# Reading a minibinder interface on a dehydratase domain

The starting design is a 63-residue minibinder that rests a helix, a strand and a loop against its target, a FAS1-like dehydratase domain-containing protein from Actinomycetes. Every structure and outcome here reflects a computed view of the interface, and none is a laboratory measurement.

Target sequence: MIEALQEAVGWTGPPREDVIERRHLAFYLHAIGATGDEVPPTFTACFLDEPPSLPAAASYGSGWLNGGDRFEYHAPLRVGDVIVSRPRFTGVVEKNGSAGTFALLTFETEFRRPDGELVVRHIGRRIRK

Starting binder sequence: MEEIKVEEDDGRIVITYDSLKFDPEVIKKLLLLADEKWFEEFKGKPKAVIEIRPKPPLDEEEE

Predicted complex (target, then binder):
């Protein structure tokens, strides 16, 4: 059913608006022995659309696997900042491995301030199988 | 035993992980490790590239 995924390229998911909350950040930083108001580069992962809510994915395989993540940290965040984001389905390829066929999907999520400044660009590779 | 490798190069932190499962707890640990490394090496610099990727080659991911 790779055709359904190919036809879905260009899908955008639900927009989100999130606030960097002190309690949430403090809990996150505590896990690595850090303190302060400085937001590390992968904190925005907690605001991602995971597993992807792409409707066409139901037509291919039965489960999700993680094929990797890339975070580009472009500008600092701090407690109290508002960030907006919306996932985009930007590409898919079907691959044949020794254990069978799978689909490798690419999702891009740009986290921006309300004024449009890019803070984090996330590129996720997700596998349907 | 699963192997986690952490590499840094020219403002990049690369974590390679030998698992295909969509396991939220494992993913969280990898993200935290990347951020810990960022605090250690980059001192909160405003620009960074973080990659978390499966260990190549994996038969089930290639072709």

The binder's third strand pairs with the backbone of target Asp69, Phe71 and Tyr73. Its first helix covers target Tyr28, Ile32, Pro40 and Thr42, while its loop residue Phe22 lies against target Trp64. Each variant mutates the reference, meaning the best binder so far.

## Variant 1

Q: Does p.Asp35Ser + p.Ile52Leu + p.Glu63Leu make the association less stable?

A: No, predicted stability is about the same, so the reference stays. Ser35 keeps aspartate's hydrogen bonds to target Tyr28 and Thr42, except the one to the Thr42 backbone. Leu52 adds packing against target Asp69, and Leu63 reaches target Phe102 and Ile127. Gains and losses may cancel.

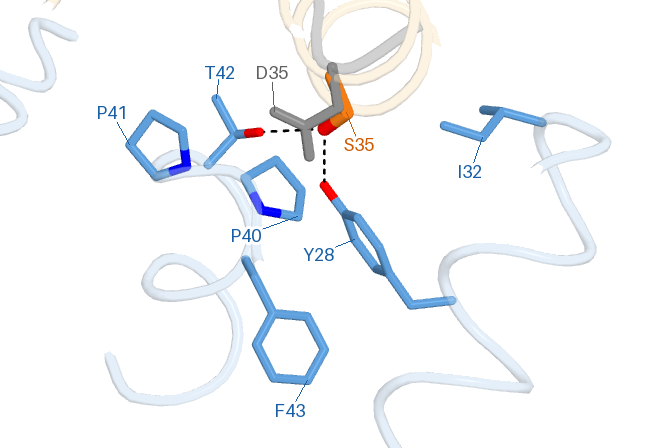
Binder p.Asp35Ser, old side chain gray and new orange, with target Tyr28, Pro40 and Thr42 in blue. In every panel, a dashed line is a polar contact in that particular model; only those that persist from model to model count as bonds in the text.

## Variant 2

Q: Where does p.Glu36Leu + p.Ile50Tyr + p.Glu61Gln land relative to the reference?

A: Far below it, with no reliable placement predicted. Ile50 fits against target Pro41, Thr42 and Phe71, where tyrosine may be too bulky. Glu36 touches target Ile32 and Glu61 has no steady partner, but neither mutation can be ruled out.

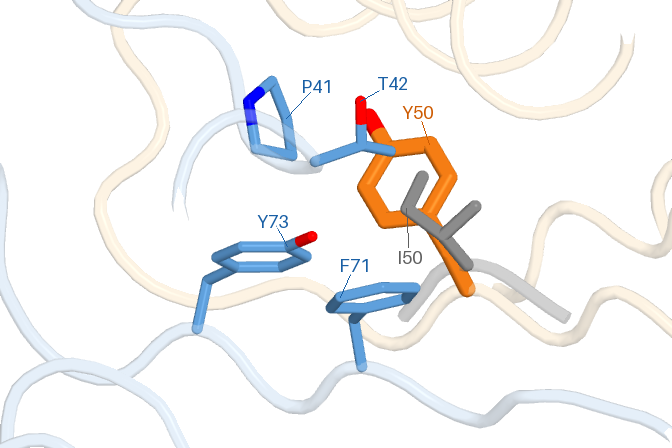
Binder p.Ile50Tyr beside target Pro41, Thr42 and Phe71.

## Variant 3

Q: Could p.Phe22Tyr + p.Pro46Val + p.Ile52Phe boost binding?

A: Yes, predicted binding improves, and this becomes the reference. Tyr22 keeps the ring's contacts around target Trp64 and adds a hydrogen bond to target Glu50. Val46 settles against target His74 and Ala75, which proline only grazes. Phe52 preserves strand pairing while adding packing against target Thr42, Asp69 and Phe71. Any of these could contribute, as could a new backbone bond between binder Leu20 and target Asn66.

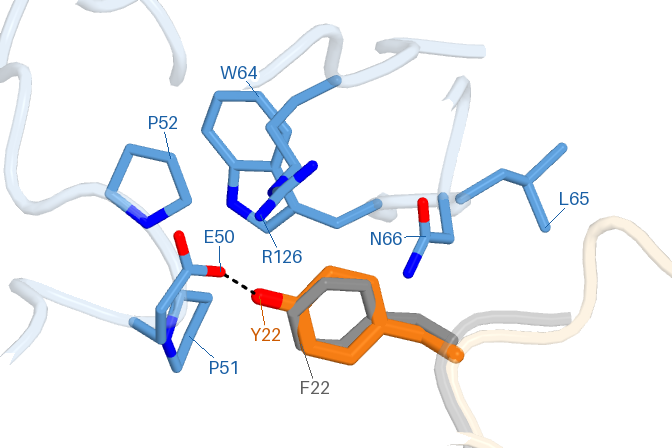
Binder p.Phe22Tyr beside target Glu50, Pro51 and Trp64.

## Variant 4

Q: Does p.Asp35Glu + p.Phe52Ile + p.Glu63Gln destabilize the complex?

A: Yes, severely, and the predicted binding mode becomes uncertain. Ile52 restores a starting residue, and Glu63 has no lasting contact. Suspicion therefore falls on Glu35, whose extra carbon may misalign the hydrogen bonds aspartate makes to target Tyr28 and Thr42.

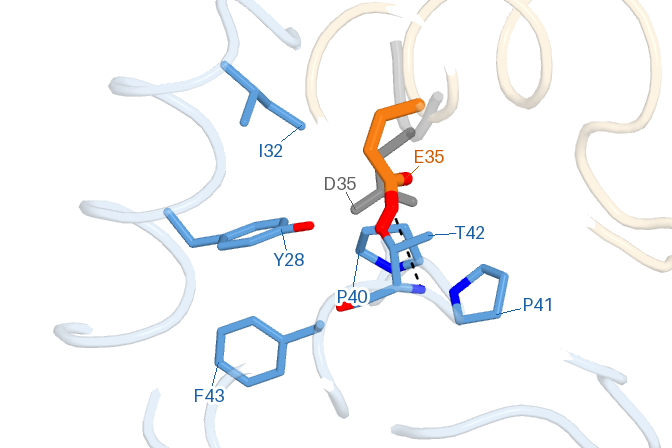
Binder p.Asp35Glu near target Tyr28, Pro40 and Thr42.

## Variant 5

Q: How does p.Tyr17Trp + p.Ala34Lys + p.Glu51Ala compare with the reference?

A: It is predicted to be far worse and cannot be placed reliably. Tyr17 hydrogen-bonds to target Asn66 and Gly68, and Glu51 forms a salt bridge with target Arg70. Removing the hydroxyl and the charge may both hurt, while Ala34 only brushes target Thr42.

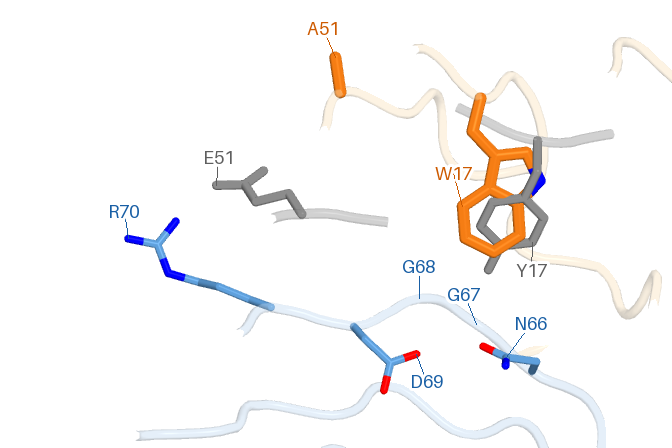
Binder p.Tyr17Trp + p.Glu51Ala, overlaid on the earlier pose, near target Asn66 and Arg70.

## Variant 6

Q: Could p.Ile27Leu + p.Ala34Tyr + p.Glu62Val raise affinity?

A: No, predicted affinity falls sharply, leaving no dependable pose. The original residues merely skim target Asn66, Thr42 and Lys95, respectively, so their contacts do not explain the loss.

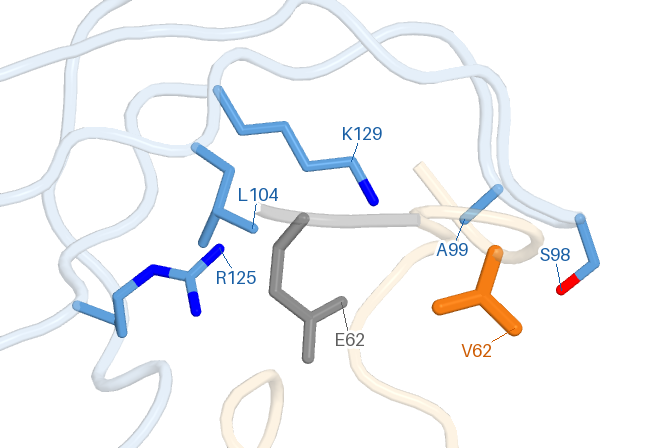
Binder p.Glu62Val, overlaid on the earlier pose, near target Leu104 and Arg125.

## Variant 7

Q: Does p.Phe52Gln + p.Pro54Glu + p.Glu63Asp weaken the association?

A: Yes, the modelled association is much weaker and its geometry unresolved. Polar glutamine replaces the ring lying against target Phe71, and flexible glutamate replaces the proline against target Gly67. Either seems likelier to matter than the unengaged binder position 63.

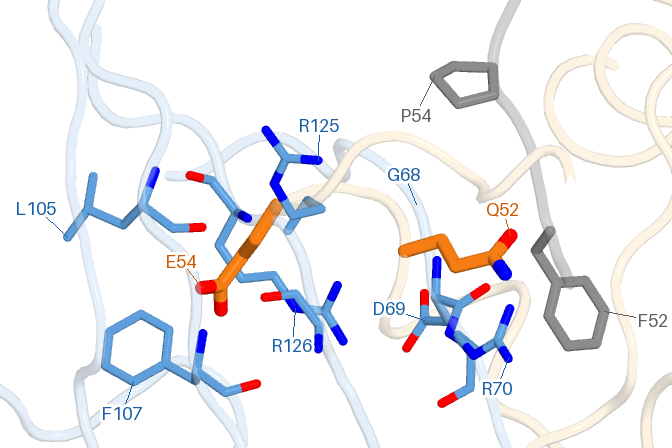
Binder p.Phe52Gln + p.Pro54Glu, overlaid on the earlier pose, near target Asp69 and Arg125.

## Variant 8

Q: Where does p.Glu51Lys + p.Phe52Gln + p.Pro54Leu stand against the reference?

A: Far below it, without a trustworthy predicted arrangement. Lys51 turns the salt bridge with target Arg70 into a probable repulsion. The binder also gives up Phe52 and Pro54 again, so charge reversal cannot take all the blame.

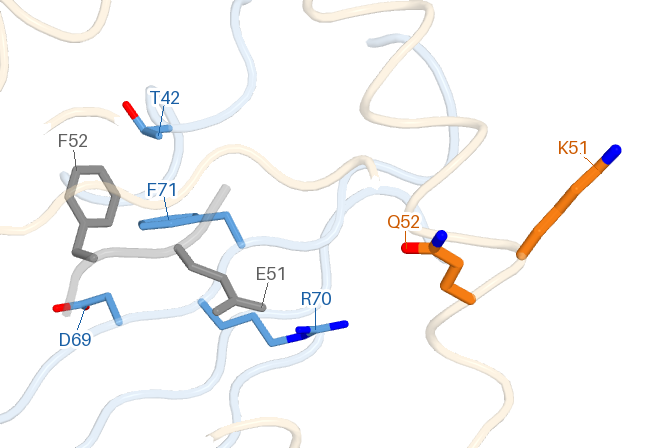
Binder p.Glu51Lys + p.Phe52Gln, overlaid on the earlier pose, near target Arg70 and Phe71.

## Variant 9

Q: Could p.Ile27Gln + p.Ile50Gln + p.Phe52Leu strengthen binding?

A: No, expected binding drops steeply, and no clear pose emerges. Ile27 is peripheral, but Ile50 and Phe52 together cover target Pro41, Thr42 and Phe71. A polar amide and a smaller leucine may cover this largely nonpolar patch poorly.

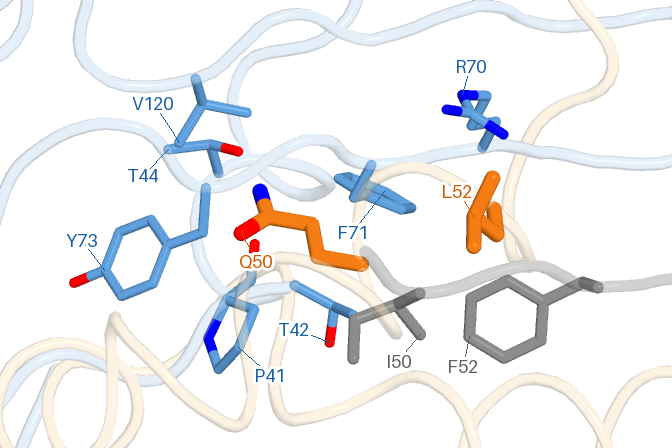
Binder p.Ile50Gln + p.Phe52Leu, overlaid on the earlier pose, near target Pro41 and Phe71.

## Variant 10

Q: Does p.Leu20Met + p.Ile50Trp + p.Phe52Met make the complex less stable?

A: Yes, computed stability is far lower, and placement is uncertain. Tryptophan may overfill Ile50's space beside target Pro41, while methionine lacks Phe52's flat face for target Phe71. Leu20's contact with target Ile127 could also suffer.

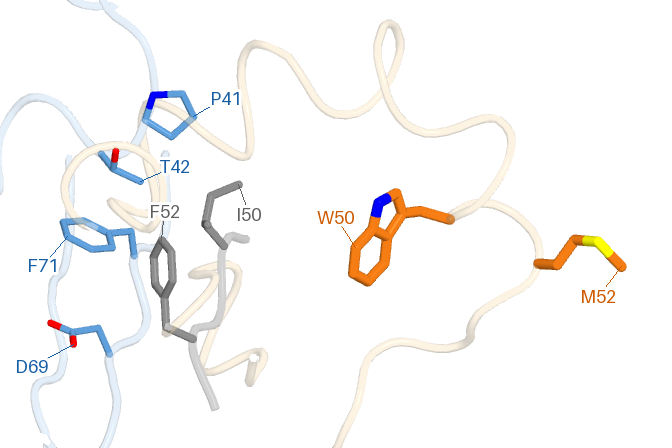
Binder p.Ile50Trp + p.Phe52Met, overlaid on the earlier pose, near target Pro41 and Phe71.

## Variant 11

Q: Where does p.Phe39Leu + p.Lys43Ala + p.Pro54Arg land?

A: Far below the reference, with no settled pose predicted. Phe39 spans a hydrophobic patch including target Leu29, Ile32 and Pro40, which leucine may fill less well. Lys43's contact with target Glu38 and Pro54's with target Gly67 are also at stake.

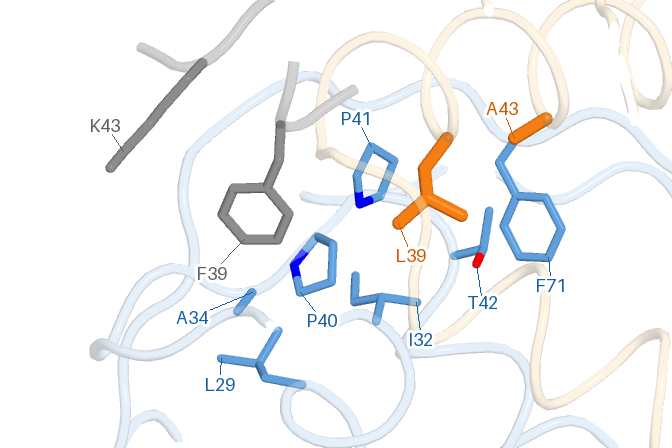
Binder p.Phe39Leu + p.Lys43Ala, overlaid on the earlier pose, near target Leu29 and Ile32.

## Variant 12

Q: Could p.Leu20Glu + p.Phe39Glu + p.Glu63Asn improve affinity?

A: No, predicted affinity decreases. Glu20 loses leucine's contacts with target Asn66 and Ile127, and nearby binder Tyr17 and Tyr22 lose hydrogen bonds. Glu39 trades hydrophobic packing for a like charge near target Glu38, while Asn63 stays unengaged. The contacts do not explain why this loss is milder than variant 11's.

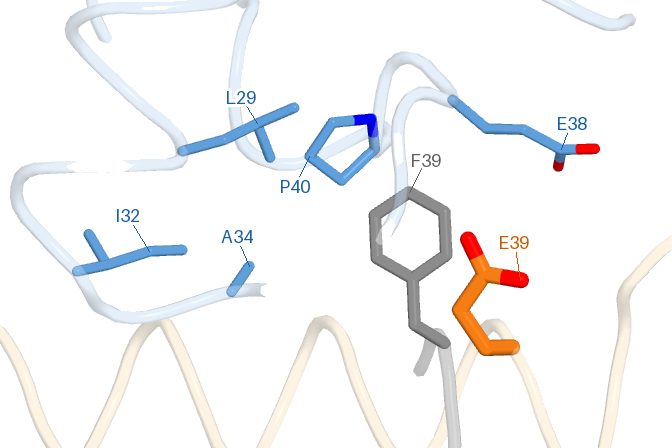
Binder p.Phe39Glu beside target Leu29, Ile32 and Glu38.

## Variant 13

Q: Does p.Leu31Trp + p.Trp38Arg + p.Phe39Thr loosen the association?

A: Yes, predicted stability falls greatly. Leu31 nestles against target Thr42, Ala45 and Phe71, whereas Trp31, perhaps too large, only grazes Thr42. Thr39 keeps none of phenylalanine's contacts. Arg38 leaves target Pro40 and Tyr73 and gains a salt bridge to target Glu38, apparently too little compensation.

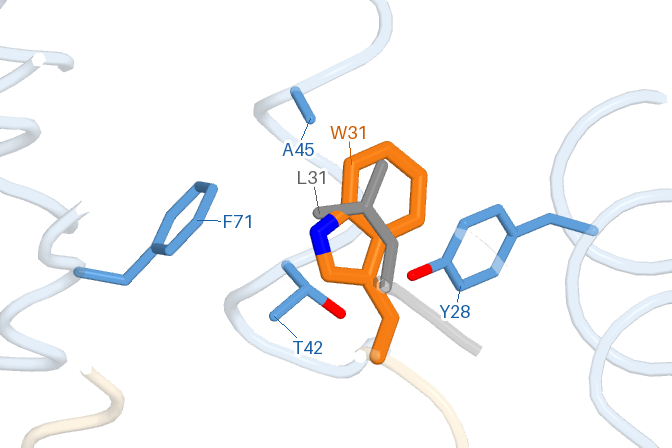
Binder p.Leu31Trp beside target Thr42, Ala45 and Phe71.

## Variant 14

Q: Where does p.Glu8Ala + p.Ala48Val + p.Pro57Glu land relative to the reference?

A: Far above it in the prediction, so it becomes the reference. Val48 keeps alanine's backbone bond to target Tyr73 and adds packing against target Pro41 and Tyr73. Valine also suits a strand. Binder positions 8 and 57 have no steady contact before or after, making Val48 the likeliest contributor, though it is not tested alone.

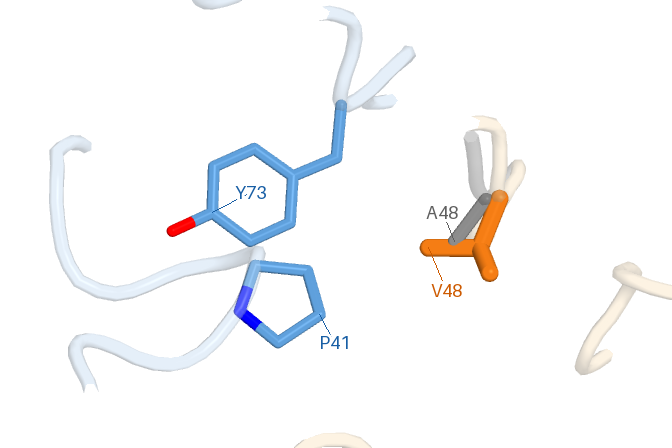
Binder p.Ala48Val beside target Pro41 and Tyr73.

## Variant 15

Q: Could p.Lys21Glu + p.Glu36Gln + p.Trp38Leu boost binding?

A: No, modelled binding is much weaker. Trp38 covers target Val39, Pro40 and Pro41, while Leu38 reaches only Pro41. Gln36 loses glutamate's contact with target Ile32, and Glu21 loses a faint one with target Asn66. Reduced coverage by the helix is a plausible cause.

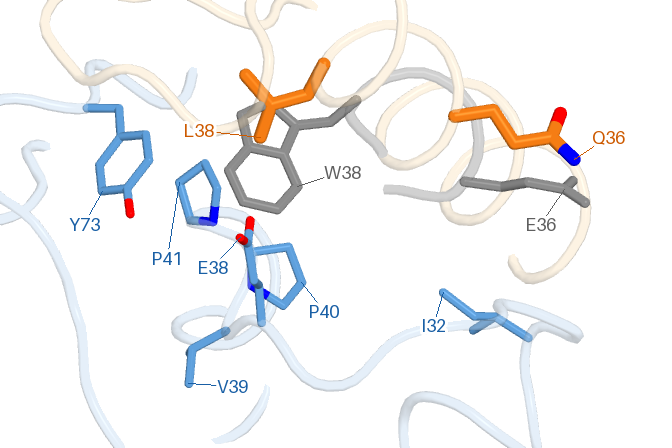
Binder p.Glu36Gln + p.Trp38Leu near target Ile32, Pro40 and Pro41.

## Variant 16

Q: Does p.Arg12Trp + p.Leu32Gly + p.Glu36Trp destabilize the association?

A: Yes, markedly, with no convincing complex predicted. Glycine removes Leu32's packing against target Tyr28, Ala31 and Ile32 and may loosen the binder helix, while Trp36 adds bulk nearby. Any relief from removing Arg12's like charge near target Arg70 seems outweighed.

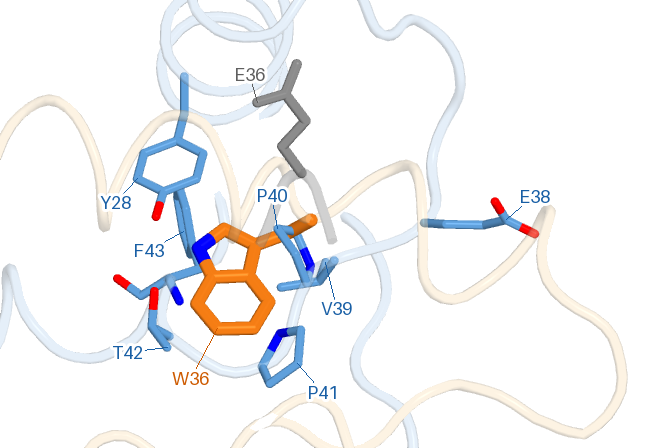
Binder p.Glu36Trp, overlaid on the earlier pose, near target Tyr28 and Pro40.

## Variant 17

Q: How does p.Glu36Leu + p.Ile50Trp + p.Phe52His rank against the reference?

A: Far lower, and its predicted position is unreliable. Trp50 may again crowd target Pro41 and Thr42, and His52 offers target Phe71 a more polar ring. Replacing Glu36 beside target Ile32 may also matter.

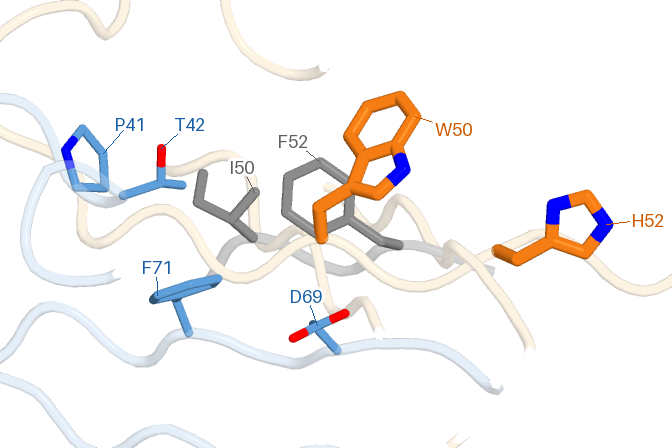
Binder p.Ile50Trp + p.Phe52His, overlaid on the earlier pose, near target Thr42 and Phe71.

## Variant 18

Q: Could p.Lys43Tyr + p.Lys47His + p.Ile50Met tighten binding?

A: No, computed binding weakens greatly. Met50 loses isoleucine's packing and bonds to the backbone of target Asp69 instead of Phe71. His47 loses lysine's backbone bond to target Tyr73, and Tyr43 retains only a glancing contact with target Glu38. This suggests that the strand slips out of register.

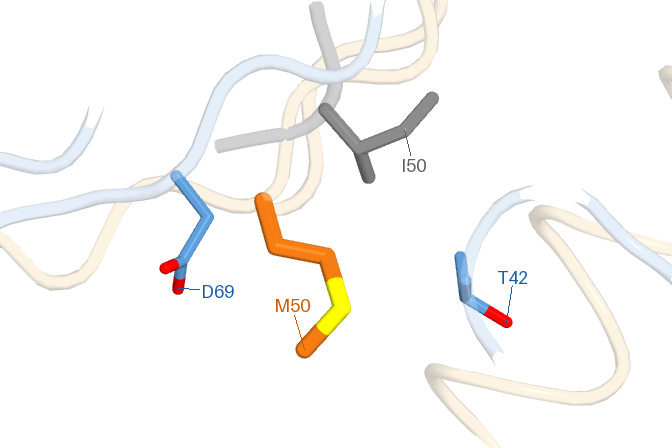
Binder p.Ile50Met near target Thr42 and Asp69, with the old binder overlaid on the new pose.

## The final design

The best design is variant 14, predicted to be far better than the start. It carries p.Phe22Tyr + p.Pro46Val + p.Ile52Phe from variant 3, together with p.Glu8Ala + p.Ala48Val + p.Pro57Glu.

Final binder sequence: MEEIKVEADDGRIVITYDSLKYDPEVIKKLLLLADEKWFEEFKGKVKVVIEFRPKPELDEEEE

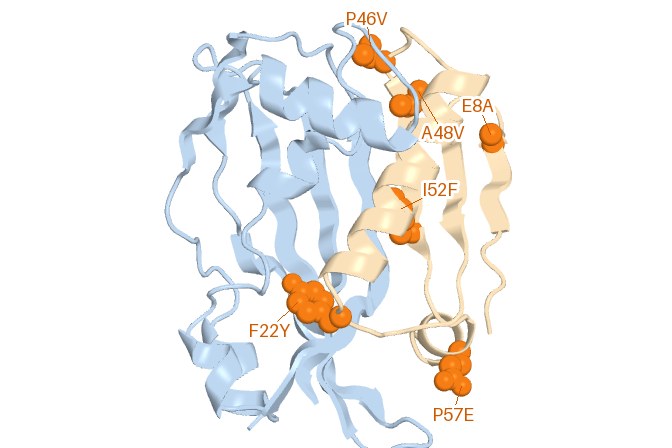
The final complex, target pale blue and binder pale orange, with side chains that differ from the start as orange spheres.

## What the target wants

Because mutations always come in groups, preferences at single positions are inferences. The predictions favor a binder strand paired with target Asp69, Phe71 and Tyr73 and carrying well-fitted hydrophobic side chains: valine at 48, isoleucine at 50 and phenylalanine at 52. Binder Glu51 supplies a negative charge for target Arg70, and binder Val46 and Pro54 flank the strand.

On the binder helix, they favor leucines at 31 and 32, broad aromatic rings at 38 and 39, and a short hydrogen-bonding residue at 35, aspartate or possibly serine, facing target Tyr28 and Thr42. In the binder loop, they favor Tyr17 and Leu20 holding target Asn66, with Tyr22 reaching target Glu50.

The predictions argue against bulky rings at binder positions 31 and 50, polar or flexible replacements at 50 and 52, a longer acid at 35, and smaller or charged residues at 32, 38 and 39. They favor adding modest contact while preserving the existing backbone pairing.